Mutating a minibinder against a DUF1749 protein

The target was a DUF1749-domain-containing protein from Pleosporineae, possibly a single domain of it: MAHPGTAHKYSEKLIAFEHAGTHSSNNKDTPNTLLWIGGLGDGLLTVQYPSTIAQSLSPNWAIAEVLLSSSYKGWGTSSLAKDARELAQCVEYFRNLRPRKMIVLMGHSTGCQDIMEYLVGAGHDTRPLINAAILQGGVSDREAWTFLLDSEEEKQSCAAVLAEAERLIASGKSLEVVPRTNNIVQKELGAPISAYRTHSLLAKDGDDDYFSTDLEDATLRPRIRLCMGARINGRY

The starting binder had 75 residues: DERIFDPEPEVISGDDDDDDRSVSIDEFRFDNGIIIYIVTRDISPKGVRFIVTIKIIVRDDNPDIRDLIPALIRI

Structure prediction before any mutation:
């Protein structure tokens, strides 16, 4: 199916695809813009509902799907920190080159981790301000595997992959891809996964670990405070 | 394309005859001007429970943000 819209090149190699919607027939006002971020394995048009939202939005809103270098099969060798830097470039584009009245980030599934990184991760105080954040179905990467892996053998395979990743990190080889032979995560998602990203996704307190139910209050409280502070990146 | 970490749908097994698809919108206002909307949509088919939750964190009270909610509940 063809999806009418506008491709915005927000960096040298990356676009945001803005769906045509109710706003596109009215060129009198600059719209507010919802920037949509898919989960692991997602890319442009891999999830159906952003096009449905585009047809339902009031004329003063647009929705754009953001392509990241981590989109499709790129997620396993990237990081949330890199995603946050690319999202900052996208927000800069819609603030300065194609100015929008309000900018809202929306995360789908594991894309919610990108929003958390944007808001509370290292460098958050230097990133452009957004007006709101929408978290749709935020899910723990680490806990999701316990629902998918039914057998004790599968759980031990996952633990072994994490242990291998930790050994590689300890030896200064964090960017090396974990071997495929026992990597159930790589088998299920079909992407190469670095030792860093394996730890980030699977370890307690890994960099992706924003939504797990066993996180300590000492970890959660500063994140909540930054999200709920005086403003989402809005203070002088 | 296999989206294992896609939270939609959230599968809850049960013997539930609930055909109603309901939406609840909970609003939490804080003294610093932050508003959190929690939009919960129960889209459970017969015998399987699907619950979709959307959290909206708003820096300043703005009616344009509230205009998003009707579109979001159609997901």
């Amino acid at each position: 199916m063809a999806h009418p819209g506008t491709a915005h090149k927000y960096s040298e190699k990356l676009i945001a695809f803005e769906h045509a919607g109710t706003h596109s027939s009215n060129n009198k006002d600059t719209p507010n813009t919802l920037l949509w971020i898919g989960g692991l394995g997602d890319g442009l048009l891999t999830v159906q509902y952003p096009s449905t939202i585009a047809q339902s939005l009031s004329p003063n809103w647009a929705i754009a799907e953001v392509l990241l270098s981590s989109s499709y099969k790129g997620w396993g060798t990237s990081s949330l920190a890199k995603d946050a830097r690319e999202l900052a470039q996208c927000v800069e584009y819609f603030r300065n080159l194609r100015p929008r009245k309000m900018i809202v980030l929306m995360g789908h599934s594991t894309g919610c981790q990108d929003i958390m990184e944007y808001l509370v991760g290292a460098g958050h105080d230097t990133r452009p301000l957004i007006n709101a954040a929408i978290l749709q179905g935020g899910v723990s990467d680490r806990e999701a595997w316990t629902f998918l892996l039914d057998s004790e053998e599968e759980k031990q395979s996952c633990a072994a992959v994490l242990a291998e990743a930790e050994r590689l990190i300890a030896s200064g080889k964090s960017l090396e891809v974990v071997p495929r032979t026992n990597n159930i995560v790589q088998k299920e998602l079909g992407a190469p996964i670095s030792a860093y990203r394996t730890h980030s996704l699977l370890a307690k307190d890994g960099d992706d670990d924003y939504f797990s139910t066993d996180l300590e209050d000492a970890t959660l409280r500063p994140r909540i405070r930054l999200c709920m502070g005086a403003r989402i990146n809005g203070r002088y | 394309d296999e989206r294992i970490f896609d939270p939609e749908p959230e599968v809850i097994s049960g013997d539930d005859d609930d055909d109603d698809r309901s939406v609840s919108i909970d609003e939490f206002r804080f003294d610093n001007g932050i508003i959190i909307y929690i939009v919960t949509r129960d889209i459970s088919p017969k015998g399987v429970r699907f619950i979709v939750t959307i959290k909206i964190i708003v820096r300043d009270d703005n009616p344009d943000i509230r205009d998003l909610i009707p579109a979001l509940i159609r997901i």

In the starting model, the binder's third strand paired with a target strand, forming backbone hydrogen bonds along Asn131 to Gly137. On one side, the binder's helix covered target Trp61, Met102, Met106 and Ile134. On the other, binder Phe30, Ile34 and Ile36 gathered around target Met228. All structures and binding outcomes here were computed, and none was measured. Each design was made from, and compared with, the best so far, called the working design.

The first mutation, I65M, replaced a helix isoleucine that rested on target Trp61 and Met102. The variant showed improved predicted binding and became the working design. The pose shifted, and Met65 kept those contacts while also reaching target Ala132. Its longer, flexible side chain probably filled this hydrophobic patch better.

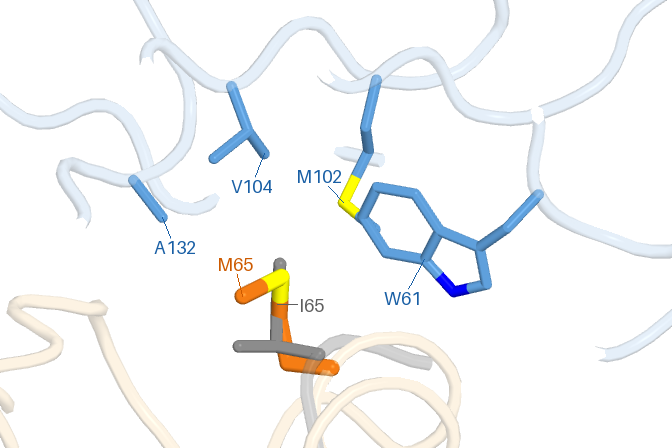
I65M beside target Trp61, Met102, Val104 and Ala132, with the old side chain gray, the new one orange and target residues blue. The close-ups each come from a single predicted structure, whose polar contacts are dashed; a bond that most other predictions lack is treated as absent in the text.

In P7K+N62T+D64E, binder Pro7 had made no steady contact and Asn62 had touched target Met102. Asp64 had formed hydrogen bonds with target Asn32 and Trp61 and a salt bridge with target Lys101. The combination merits a look because it impaired predicted binding. No reliable pose emerged, and the loss could not be assigned to any one mutation.

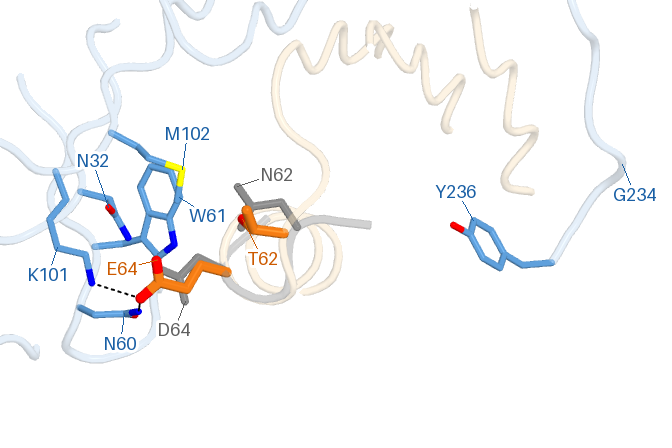
D64E and N62T near target Asn32, Asn60, Trp61, Lys101 and Met102.

D64G removed the side chain with which the binder's Asp64 engaged target Asn32 and Lys101. What it produced was far weaker predicted binding, with no dependable pose. Glycine cannot form the salt bridge and tends to destabilize helices, so both effects may have contributed.

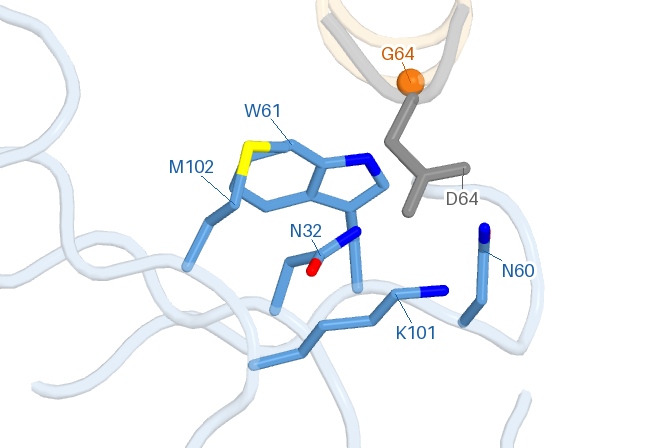
D64G near target Asn32, Asn60, Trp61, Lys101 and Met102.

K55R changed a strand lysine whose backbone paired with target Leu135. The variant showed reduced binding in the model. Arg55 kept the pairing, but the pose shifted and binder Arg59 lost its hydrogen bond to the backbone of target Ile232. The bulkier side chain may have caused that displacement while adding no contact of its own.

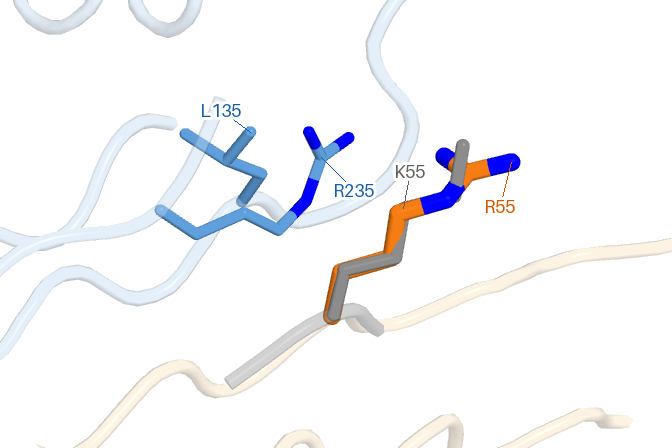
K55R beside target Leu135 and Arg235.

F30T+V58F+L72F altered hydrophobic binder residues: Phe30 had lain against target Met228, Val58 against Ala132, and Leu72 against Met106 and Ile134. This design deserves attention because predicted binding fell. The model could not place it with confidence. Losing one aromatic ring or crowding in the new ones could have been responsible, but the effects were not separated.

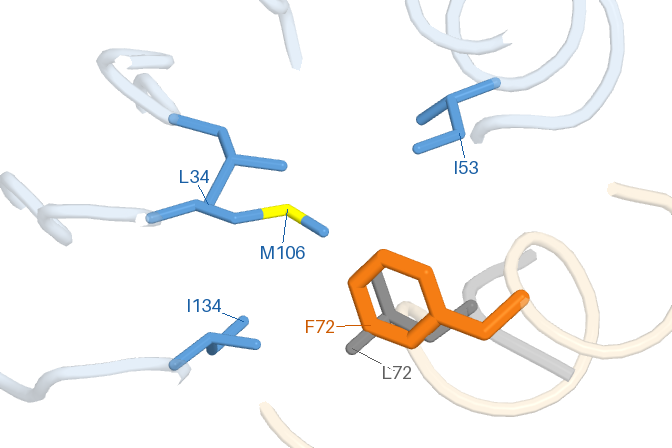
L72F among target Leu34, Ile53, Met106 and Ile134.

A71Y enlarged a helix alanine that sat against target Ser56 and Leu57. The result was weaker predicted binding. Tyr71 kept both neighbors and added a hydrogen bond to the Ser56 backbone, so the contacts did not explain the decline.

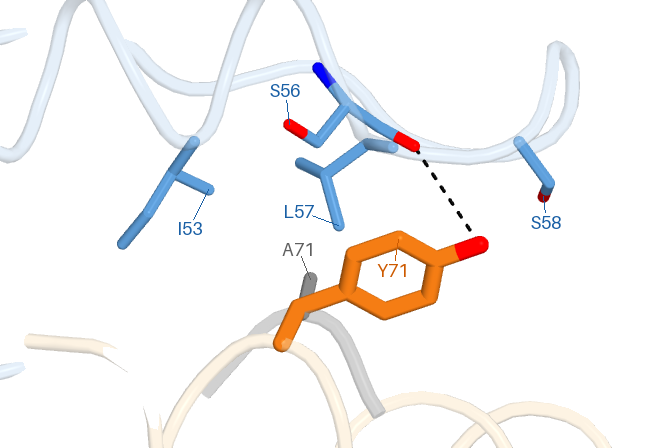
A71Y beside target Ile53, Ser56, Leu57 and Ser58.

L72R put a positive charge in place of the leucine that contacted target Met106 and Ile134. The variant showed greatly reduced predicted binding and yielded no trustworthy pose. Burying a charge among nonpolar side chains is costly, and this patch probably needed a hydrophobic partner.

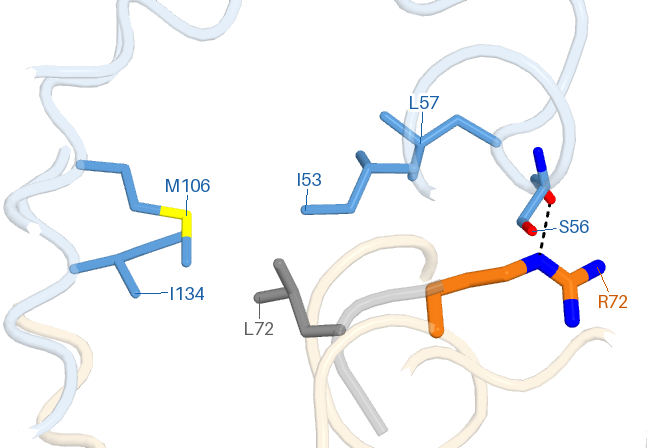
L72R near target Ile53, Ser56, Leu57, Met106 and Ile134.

R59E reversed the charge of a loop arginine that donated hydrogen bonds to the backbone of target Gly229 and Ile232. It is worth examining because it impaired modelled binding. In a shifted pose, Glu59 merely rested on target Met228. A carboxylate cannot donate to backbone carbonyls, and it apparently offered too little in exchange.

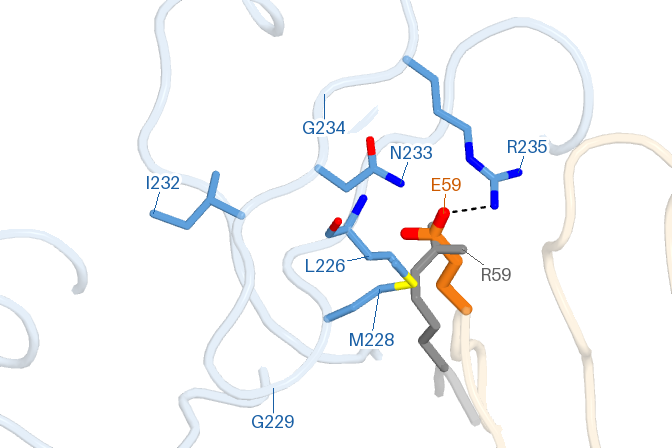
R59E near target Met228, Gly229, Ile232 and Arg235.

A71Q returned to the alanine beside target Ser56 and Leu57. This mutation gave weaker predicted binding. Gln71 touched Leu57 and bonded to the backbone of target Ser58, but the pose moved. Binder Arg59 traded its bonds to target Gly229 and Ile232 for backbone pairing with Asn131, and binder Asp64 lost its bond to target Trp61. Together with the tyrosine result, this suggested that a small residue suited position 71.

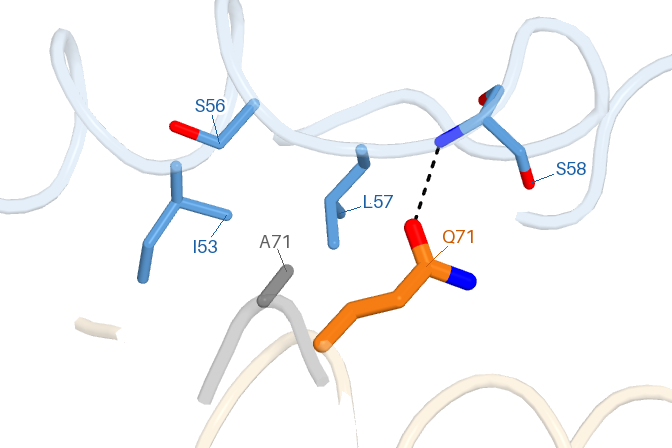
A71Q beside target Ile53, Ser56, Leu57 and Ser58.

E8K reversed the charge of a loop glutamate that had no steady target contact. The variant showed reduced predicted binding, and its placement was uncertain. No direct contact accounted for this.

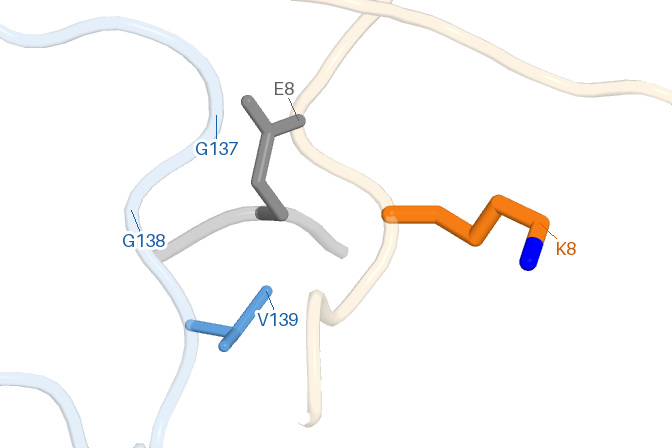
E8K, laid onto the working design's pose, near target Gly137, Gly138 and Val139.

R59Y put an aromatic ring in place of the arginine bonded to the backbone of target Gly229 and Ile232. It rewards a look because it greatly improved predicted binding, and it joined I65M in the working design. As the pose shifted, Tyr59 settled against target Leu119, Asn131, Ala132 and Ile232, bonded to the Cys227 backbone and paired its own backbone with Asn131. Binder Asp60 also gained hydrogen bonds to Asn131, although binder Val58 left target Ala132. Tyrosine probably succeeded by filling a largely nonpolar pocket while still donating a hydrogen bond, a combination that neither arginine nor glutamate had achieved.

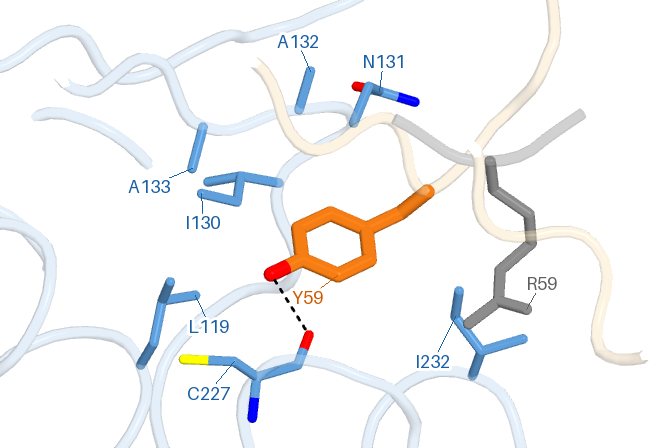
R59Y among target Leu119, Ile130, Asn131, Ala132, Ala133, Cys227 and Ile232.

I73V shortened a helix residue with no steady target contact. What it produced was essentially unaltered predicted binding, and it was not kept. Val73 also stayed clear of the target, which likely explained the tolerance. A new hydrogen bond from binder Asp64 to target Asn60 brought no evident benefit.

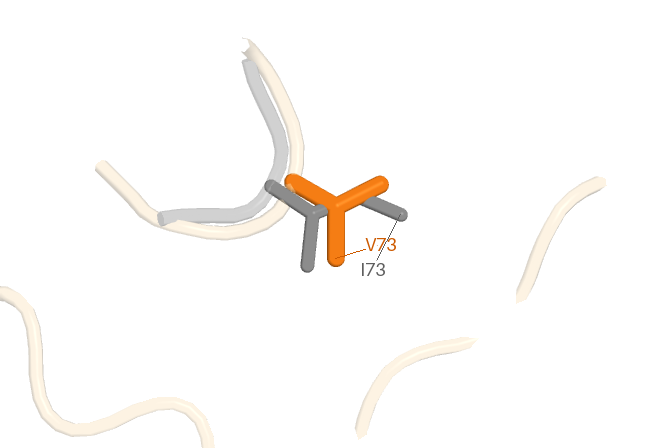
I73V, with no target residue close enough to be drawn.

In I34M+I57M+L72G, binder Ile34 had touched target Met228 and Ile232, Ile57 had paired with the backbone of Ala133, and Leu72 had covered Met106 and Ile134. The variant showed far poorer predicted binding. In the altered pose, Met34 exchanged target Ile232 for Cys227, Met57 added target Leu135, and Gly72 made no steady contact. Binder Phe5 gained contacts, but Tyr59 lost target Leu119. Uncovering the patch beneath position 72 was a plausible cause, though this design did not isolate it.

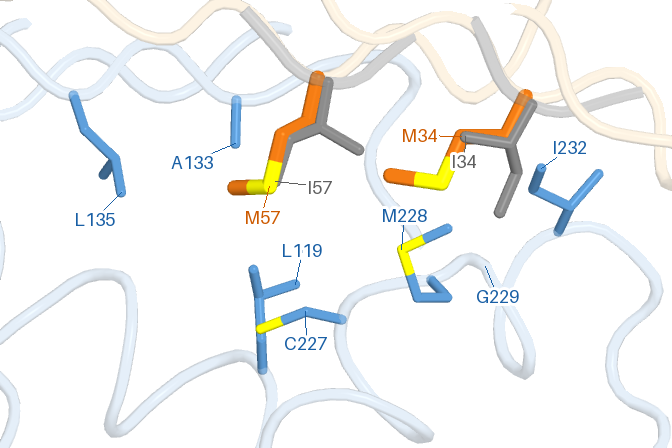
I57M and I34M near target Leu119, Ala133, Leu135, Cys227, Met228 and Ile232.

I56V+D64E+D67E trimmed the isoleucine lying on target Ile134 and lengthened both aspartates. Binder Asp64 had engaged target Asn32, Trp61 and Lys101, whereas Asp67 had only grazed Ser58, Asn60 and Trp61. The set is worth studying because it improved predicted binding, and all three mutations entered the working design. Val56 still met target Ile134, and Glu64 kept the aspartate's interactions while touching target Asn60. Glu67 hydrogen-bonded to target Ser58 and Asn60 and lay against Trp61, and binder Leu68 gained target Val104. The longer acids may have reached this polar rim more easily, but no mutation could be credited alone. D64E had also appeared in an earlier, poorer combination, a reminder that a group's outcome need not describe each member.

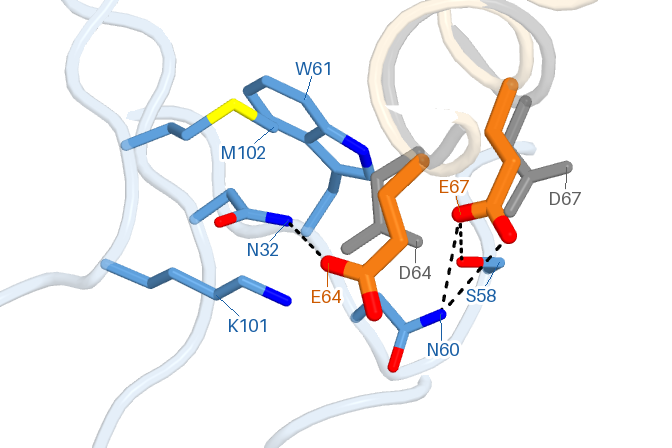
D64E and D67E near target Asn32, Ser58, Asn60, Trp61, Lys101 and Met102.

E2Y replaced a glutamate near the binder's amino terminus that touched target Ile224. It left predicted binding about the same and was not adopted. Tyr2 kept that contact and added packing and a hydrogen bond with target Arg221, perhaps too peripheral to matter.

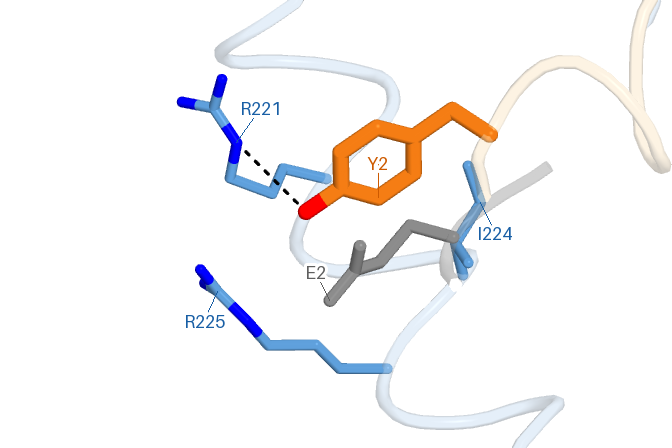
E2Y beside target Arg221, Ile224 and Arg225.

The best design overall was I56V+R59Y+D64E+I65M+D67E, predicted to bind far better than the start, with a confidently modelled interface: DERIFDPEPEVISGDDDDDDRSVSIDEFRFDNGIIIYIVTRDISPKGVRFIVTIKVIVYDDNPEMRELIPALIRI

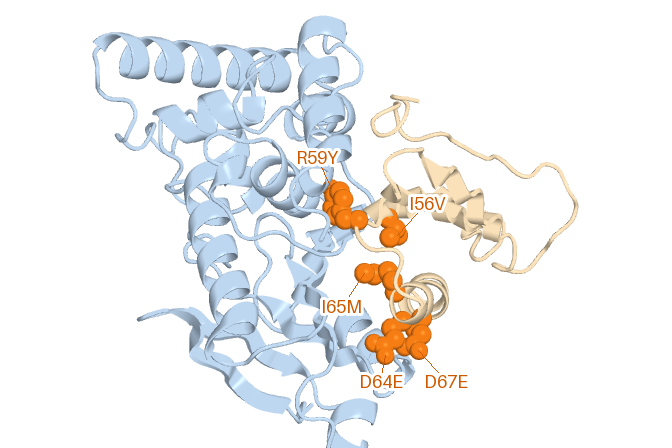
The final complex, with the target pale blue, the binder pale orange and the side chains that differ from the start shown as orange spheres.

The predictions favored a binder that paired its strand, at positions 53 to 60, with target Asn131 to Gly137 and packed hydrophobic side chains on both sides. Tyrosine at binder position 59 gave the clearest single gain, combining ring packing with a bond to the target's Cys227 backbone. Methionine suited position 65 over target Trp61, Met102 and Ala132, and leucine suited position 72 over target Met106 and Ile134. Nonpolar residues at binder positions 30, 34 and 36 covered target Met228. At the rim, the models favored an acid at position 64 facing target Lys101 and, as part of a group, glutamate at 67 facing target Ser58 and Asn60. They argued against arginine at 55 or 72, glycine at 64, glutamate at 59, lysine at 8 and large side chains at 71, even when these added a hydrogen bond.